# Tuning a minibinder against the bacterial ribonuclease P protein

The surface covered by this binder combined a helix, neighbouring strands and loops, with exposed hydrophobic side chains bordered by arginines and a lysine. It belonged to the protein component of bacterial ribonuclease P, the enzyme that matures the 5′ ends of tRNAs.

Target sequence: MIDSCNQRTDFDLLKRSRRFSGRHYWMMFSPDATLARPRVAYAIGRNYGNAVQRNRIRRQSRSILRSHASSVPKGRYLIGVVRSTDGRTFSDLEVDLKTLISKVDNPK

Starting binder, 78 residues: PFLLNQAEKEYDRTEKALKNGKKKPNYPKWLTEFDVLETYHENVKDAFKAGKISDAELDKRSAGLIKEFKALKKEILQ

A model of the two together, with the target as the first chain:
């Protein structure tokens, strides 16, 4: 389905990759068609919120990606959360993340 | 683990430099690089706690993190 970024090379490649910005998320993507599945890491640091808030957004983000795994191009992703206002819904997050992912299929 | 503790210190030092550089033009670039390094640092700590990497592998990855944090910090402070 979706794998985790857990190797130094995953992060080295992401460090040099293009950054995409959405309303609630930002994303970095390093394409690699040789992977069996997309590899994902979540950049949700201490500045986002307390441990409960960070775990919640991480779970929501993982759920969205897993629900749309067949639509996620192969490669390495770093997914971070823009510090935003309260009140965003799961649907807001889902729409934003799907839009960001669609941008990697149509690179400029 | 001596090198893991050193990596934590360099993480803290680099974070301080980054926060003090918020008004500089390259801040978005440095923030992105820091976000990547912080994520990898967390990954290494989690893997060690879970018993998924050896002490030798921990030292290797920690040494790499120390080098990367120092390089980013140097760039920010110039």
């Amino acid at each position: 389905m979706i794998d985790s970024c857990n190797q130094r090379t995953d992060f080295d490649l992401l460090k040099r990759s293009r950054r995409f910005s959405g309303r609630h998320y930002w994303m970095m993507f390093s394409p690699d068609a040789t992977l069996a599945r997309p590899r994902v890491a979540y950049a949700i640091g201490r500045n986002y919120g307390n441990a409960v808030q960070r775990n919640r957004i991480r779970r929501q983000s993982r759920s969205i990606l897993r629900s749309h795994a067949s639509s996620v191009p192969k490669g390495r992703y770093l997914i971070g959360v823009v510090r935003s206002t309260d009140g965003r819904t799961f649907s807001d997050l889902e729409v934003d993340l799907k839009t960001l992912i669609s941008k990697v299929d149509n690179p400029k | 683990p001596f090198l893991l503790n050193q990596a934590e210190k360099e993480y803290d030092r680099t974070e301080k430099a980054l926060k003090n550089g918020k008004k500089k033009p390259n801040y978005p670039k440095w923030l992105t690089e820091f976000d990547v390094l912080e994520t990898y640092h967390e990954n290494v700590k989690d893997a060690f706690k879970a018993g998924k990497i050896s002490d030798a592998e921990l030292d290797k990855r920690s040494a790499g993190l120390i080098k990367e944090f120092k390089a980013l910090k140097k760039e920010i402070l110039q």

The binder's second helix laid T32, D35, V36, T39 and Y40 across a patch containing target F11, W26, M28 and L78. On the flanks, binder Y11 in helix 1 met target R46, and binder E68 in helix 3 paired with target R8 and K15.

All structures here were modelled, and every effect on binding was predicted from them rather than measured. Each step mutated the running best binder and was compared with it.

## 1. Y40R + N43V

Predicted binding was essentially unchanged by Y40R + N43V, so the starting design stayed. In helix 2, Y40 had rested against target R8 and F11; arginine kept the F11 contact but brought a positive charge near R8. V43 traded a hydrogen bond to the target's C5 backbone for contact with target N6. Opposing effects may have cancelled.

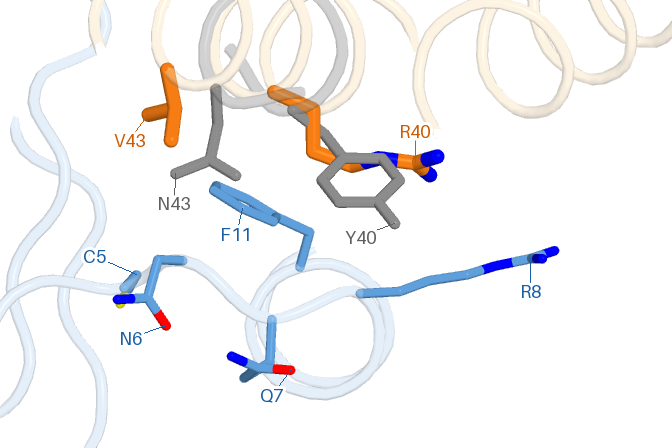
Y40R + N43V near target C5, N6, R8 and F11, with old side chains in gray, new ones in orange and target residues in blue. Dashes in these pictures mark polar contacts in a single prediction; the description keeps to bonds found in a majority of the models.

## 2. Y40L + E68D

Y40L + E68D came out behind in the prediction. It removed a ring from helix 2 and shortened the helix 3 acid that had reached target R8 and K15. The binder could not be placed reliably, so contacts offered no explanation.

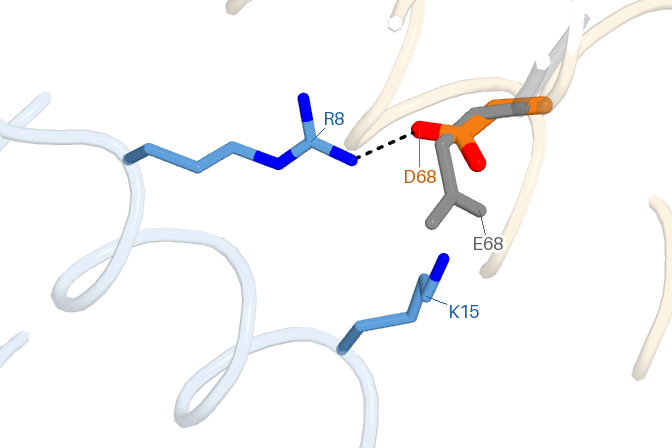
E68D beside target R8 and K15.

## 3. Y40F

Y40F alone reduced predicted binding. Phenylalanine lacks only tyrosine's hydroxyl, which suggested that this group mattered near target R8 and F11. The binding geometry was again too uncertain to show how.

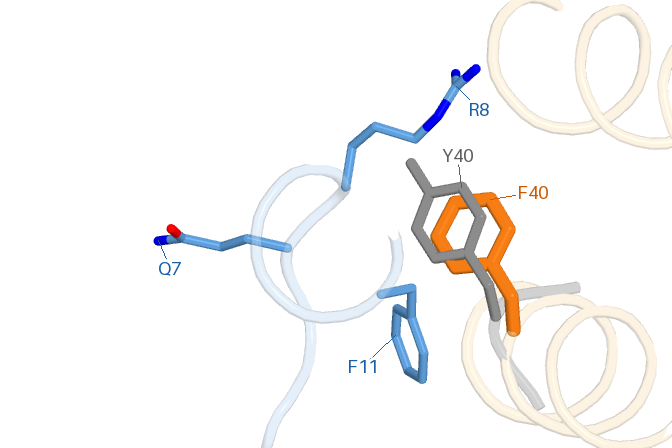
Y40F with target Q7, R8 and F11.

## 4. E15D + N43V

With E15D + N43V, the modelled interaction got much stronger, and this became the running best. In helix 1, E15 had made no stable contact, while D15 grazed target N47. Valine at 43 gave up the bond to the target's C5 backbone and settled against target N6 and F11. Covering an exposed aromatic ring with a nonpolar side chain was a plausible benefit, although neither mutation was tested alone.

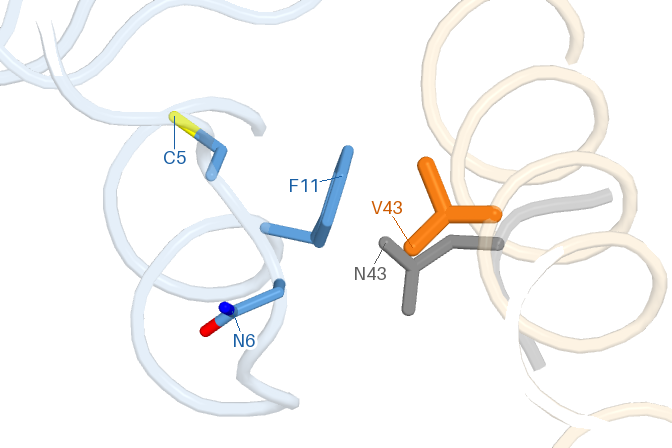
N43V next to target C5, N6 and F11.

## 5. T39Y

T39Y was computed to be strongly unfavorable. The threonine, midway along helix 2, had fitted against target F11, A43 and L78. Tyrosine reached target A41 and hydrogen-bonded to the C5 backbone, but left F11. The binder shifted, and its V43 and R61 lost their contacts with target N6. The ring was probably too bulky for this spot.

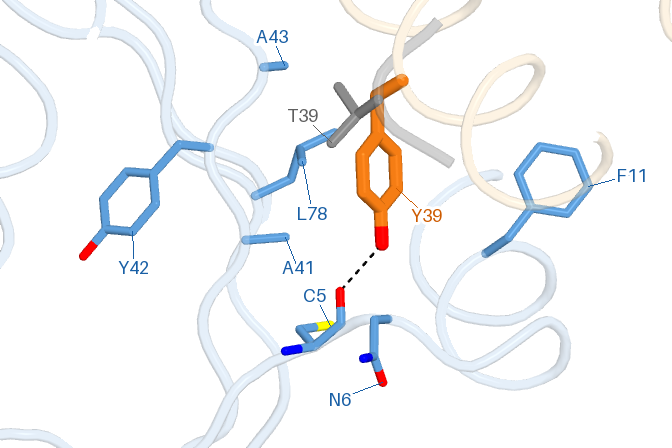
T39Y among target C5, F11, A41, A43 and L78.

## 6. E68D

On its own, E68D improved predicted binding and was carried forward. Glutamate had formed salt bridges with target R8 and K15 while sitting near the negative target D12. The shorter aspartate kept the R8 bridge without crowding D12, so relief of repulsion may have outweighed losing K15. That cast suspicion on Y40L in step 2, though the background differed.

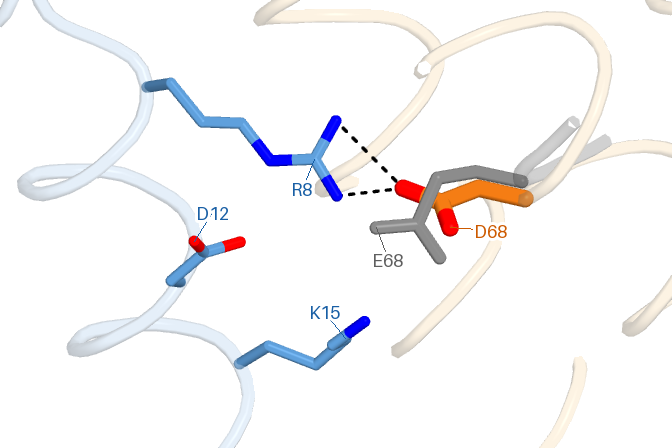
E68D with target R8, D12 and K15.

## 7. E33D

E33D left predicted binding about the same and was not kept. In helix 2, E33 had leaned on target K15, which aspartate only brushed. Elsewhere, binder D15 gained a hydrogen bond to target N47, and binder D12 lost its salt bridge to target R46. The contact made by E33 seemed to matter little.

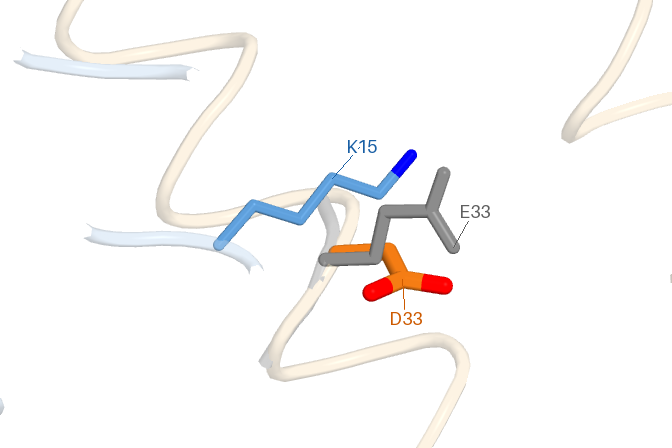
E33D beside target K15.

## 8. Y40M

Y40M sharply reduced predicted binding. Methionine still touched target R8 and F11, as tyrosine had, so the contacts did not explain the drop. A flexible chain may have been a poor substitute for a flat, polar-tipped ring against these planar groups.

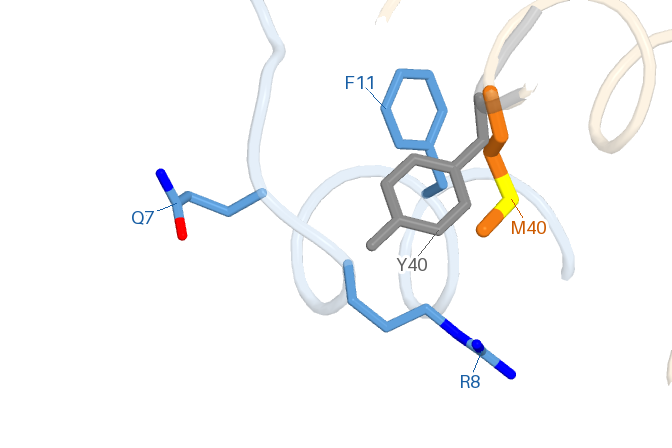
Y40M near target Q7, R8 and F11.

## 9. E8W + Y40R

E8W + Y40R finished far behind in the prediction. Binder E8 in helix 1 had formed a salt bridge with target R46, which tryptophan hardly reached. R40 lay against target R8 and F11, again putting like charges together. Both mutations made the binder more positive against a basic surface, and either could have contributed.

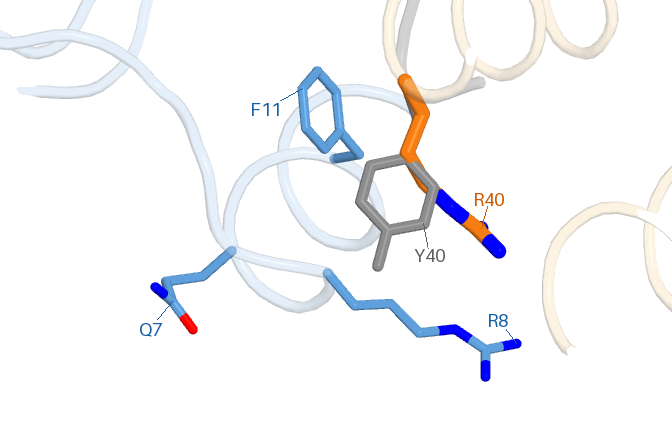
Y40R with target Q7, R8 and F11.

## 10. D35E + G64S

D35E + G64S was computed to be roughly neutral, leaving the running best in place. In helix 2, the longer E35 stayed on target W26 and added a salt bridge to target R19. In helix 3, S64 hydrogen-bonded to target R8, which glycine had only skimmed. New polar contacts must repay the cost of shedding water, which may be why these brought no net gain.

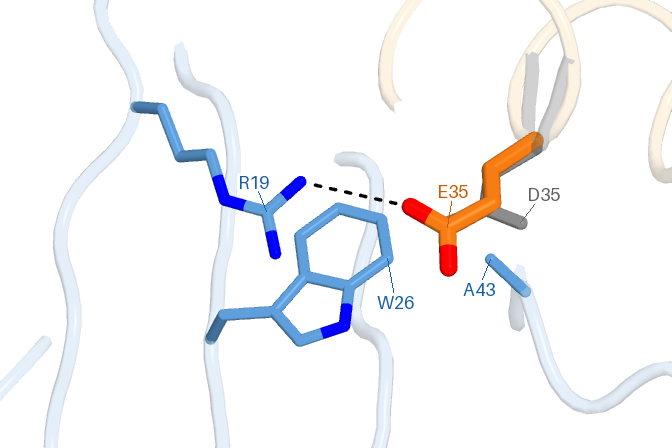
D35E near target R19, W26 and A43.

## 11. V36I + H41F

The modelled interaction held steady with V36I + H41F, and neither helix 2 mutation was retained. Isoleucine kept valine's contacts with target F11 and K15 and reached target M28, but binder V43 lost touch with F11, a possible offset. F41 lacked even histidine's faint contact with target R46.

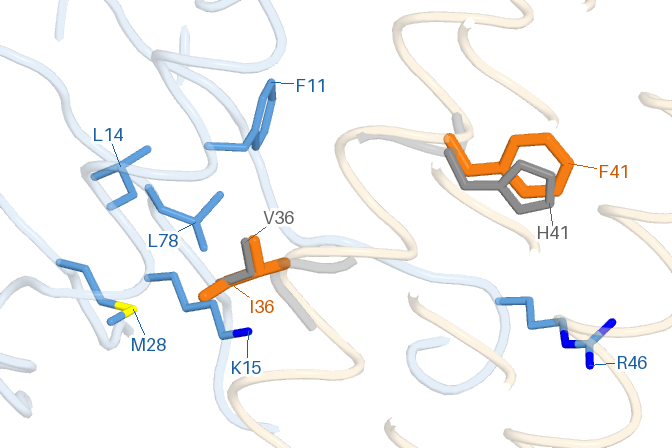
V36I + H41F with target F11, K15, M28 and R46.

## 12. E42H + D68Y

E42H + D68Y made the modelled interaction much weaker. Histidine in helix 2 lost E42's salt bridge to target R46. Tyrosine replaced D68's salt bridge to target R8 with hydrogen bonds to target R8 and D12. These neutral contacts apparently could not make up for the lost charge pairing.

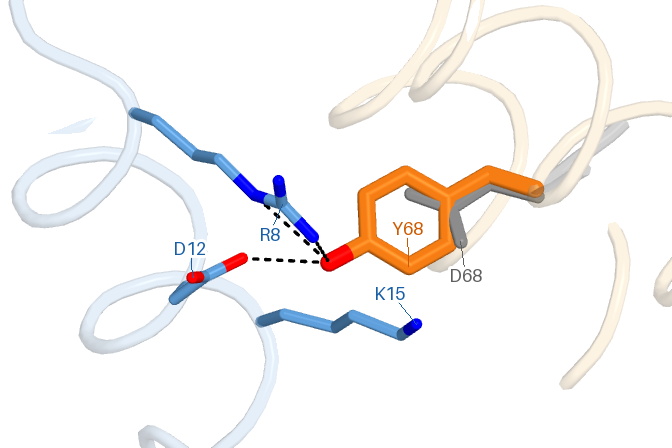
D68Y beside target R8, D12 and K15.

## 13. K19R + E42S

Predicted binding hardly moved with K19R + E42S, which was set aside. Binder K19 in helix 1 had lightly touched target N47, and E42 had paired with target R46; neither replacement held a contact. Binder D15 picked up a salt bridge to R46, perhaps compensating. Since E42 looked dispensable here, D68Y became the likelier cause of the drop in step 12.

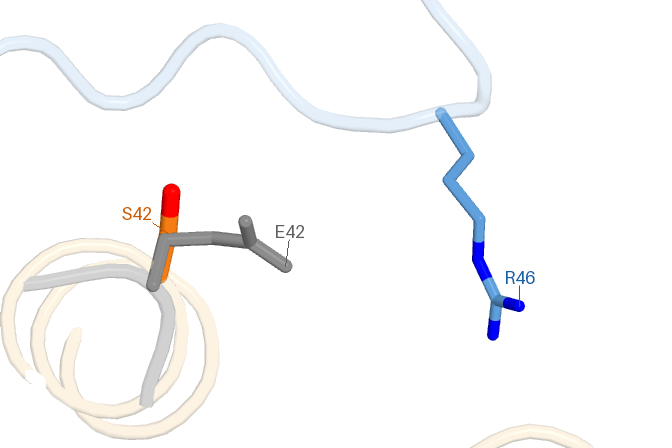
E42S near target R46.

## 14. E33D + D35Q

E33D + D35Q came out ahead in the prediction and became the running best. D33 again loosened the contact with target K15, while Q35 stayed against target W26 and added a hydrogen bond to target R19. Binder Y11 and D15 also bonded to target R46 as binder E8 and E38 let go.

E33D alone had been neutral on the same background, which pointed to D35Q, possibly in combination with it. Glutamate had also reached target R19 in step 10 without a gain, so a neutral amide may have suited the site beside W26 better.

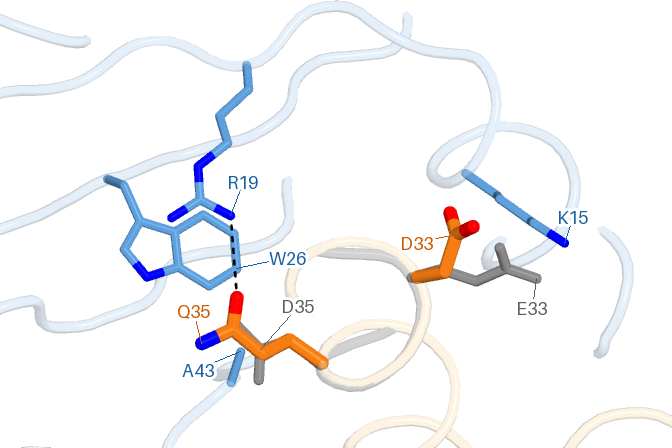
E33D + D35Q with target K15, R19 and W26.

## 15. T39I + Y40E

Predicted binding fell steeply with T39I + Y40E. Isoleucine touched target Y42 and A43 but lost threonine's contacts with target F11 and L78. E40 kept F11 and paired with target K15, yet left target R8 and approached the negative target D12. Binder Q35 also lost its bond to target R19. Disturbing the central fit probably cost more than the new salt bridge returned.

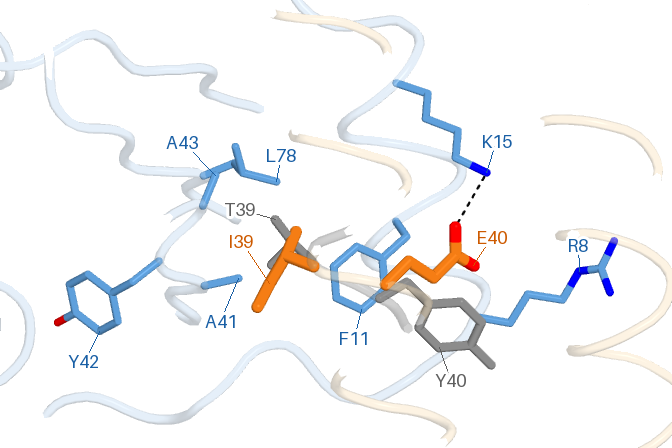
T39I + Y40E among target R8, F11, K15, Y42, A43 and L78.

## 16. D15H + V43A

D15H + V43A was computed to be unfavorable. Histidine preserved D15's hydrogen bond to target N47 but not its salt bridge to target R46. Alanine still met target F11 but fell short of target N6, which valine had reached. Either the lost charge or the smaller nonpolar surface could have been responsible.

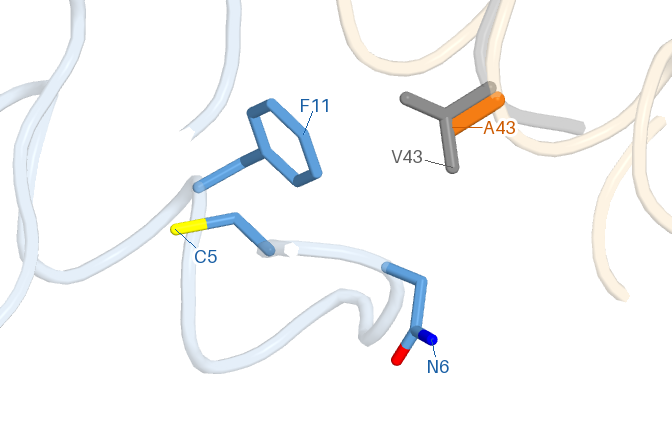
V43A next to target C5, N6 and F11.

## 17. D15S + K19H

D15S + K19H drew level with the running best in the prediction and was not adopted. Both helix 1 positions lost their hydrogen bonds to target N47, and the salt bridge from D15 to target R46 disappeared. Binder E8 paired with R46 instead, suggesting that nearby acids could cover for one another.

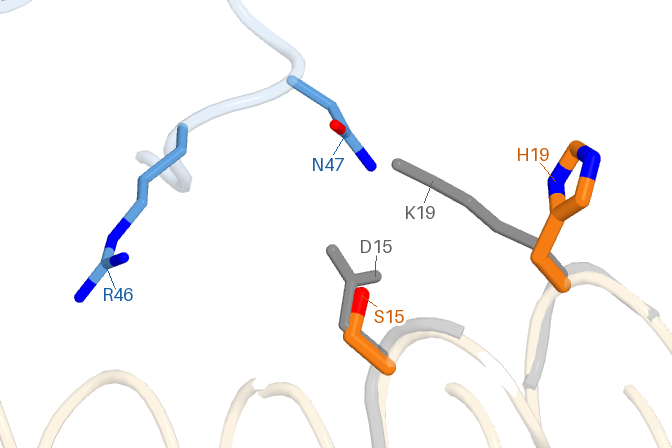
D15S + K19H near target R46 and N47.

## 18. D15E + W30K

D15E + W30K made no clear difference to predicted binding, so the running best stood. Glutamate kept the salt bridge to target R46 but dropped the bond to target N47. Position 30 in helix 2 had no lasting target contact as either residue. The tolerated return to E15 hinted that N43V had driven step 4.

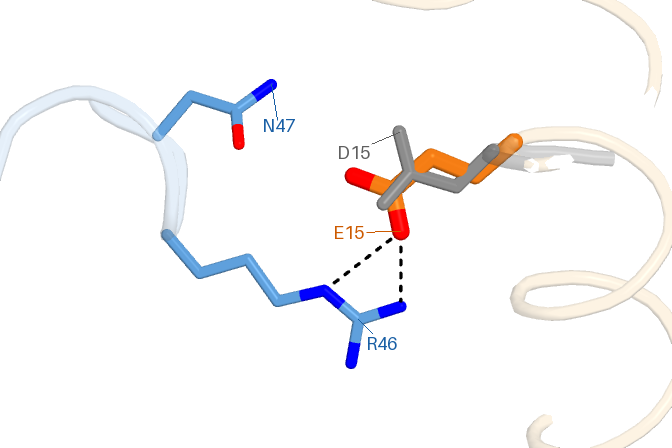
D15E beside target R46 and N47.

## 19. D15A + T32S

With D15A + T32S, predicted binding was again about unchanged, and the pair was not kept. Alanine lost D15's contacts, while binder E8 and E42 paired with target R46. In helix 2, T32 had hydrogen-bonded to target R19 and rested on target M28; serine only grazed them. The tolerance at position 15 made V43A the likelier problem in step 16, although a histidine-specific penalty remained possible.

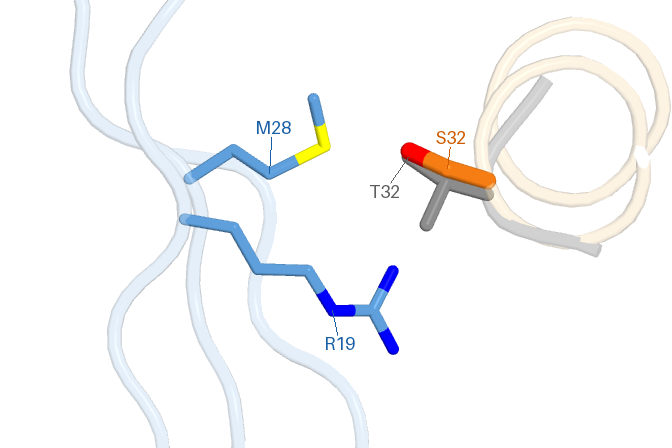
T32S with target R19 and M28.

## The overall best and what this target wants

The best design came from step 14 and carried E15D + E33D + D35Q + N43V + E68D. Its predicted binding was much improved over the start, and its interface was modelled with confidence.

Final sequence: PFLLNQAEKEYDRTDKALKNGKKKPNYPKWLTDFQVLETYHEVVKDAFKAGKISDAELDKRSAGLIKDFKALKKEILQ

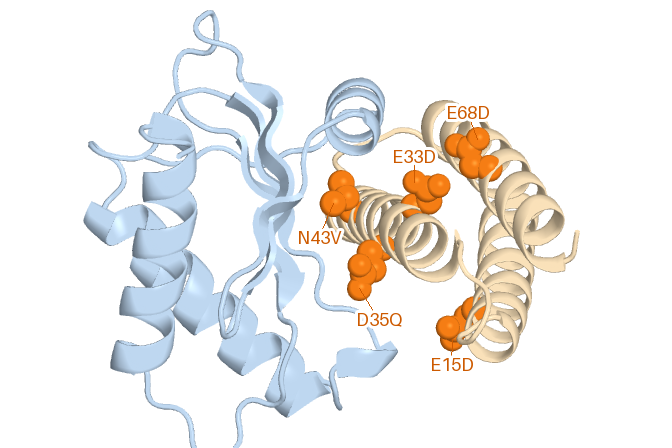
The final complex, with the target in pale blue, the binder in pale orange and side chains that differ from the start as orange spheres.

The predictions favored a closely fitted helix over target F11, built from binder V36, T39, Y40 and V43. Tyrosine was preferred at 40, where even phenylalanine fell behind. Position 39 did best with compact threonine and 43 with nonpolar valine, while 36 also accepted isoleucine.

Around that core, the models favored a short acid at binder position 68, reaching target R8 while staying clear of target D12, and glutamine at 35 against target R19 and W26. Target R46 was served by several binder acids that appeared largely interchangeable.

The things to avoid, going by these predictions, were bulk at 39 or 68, any replacement of Y40, and probably a smaller side chain at 43. An extra hydrogen bond or salt bridge did not rescue variants that disturbed the fit around target F11.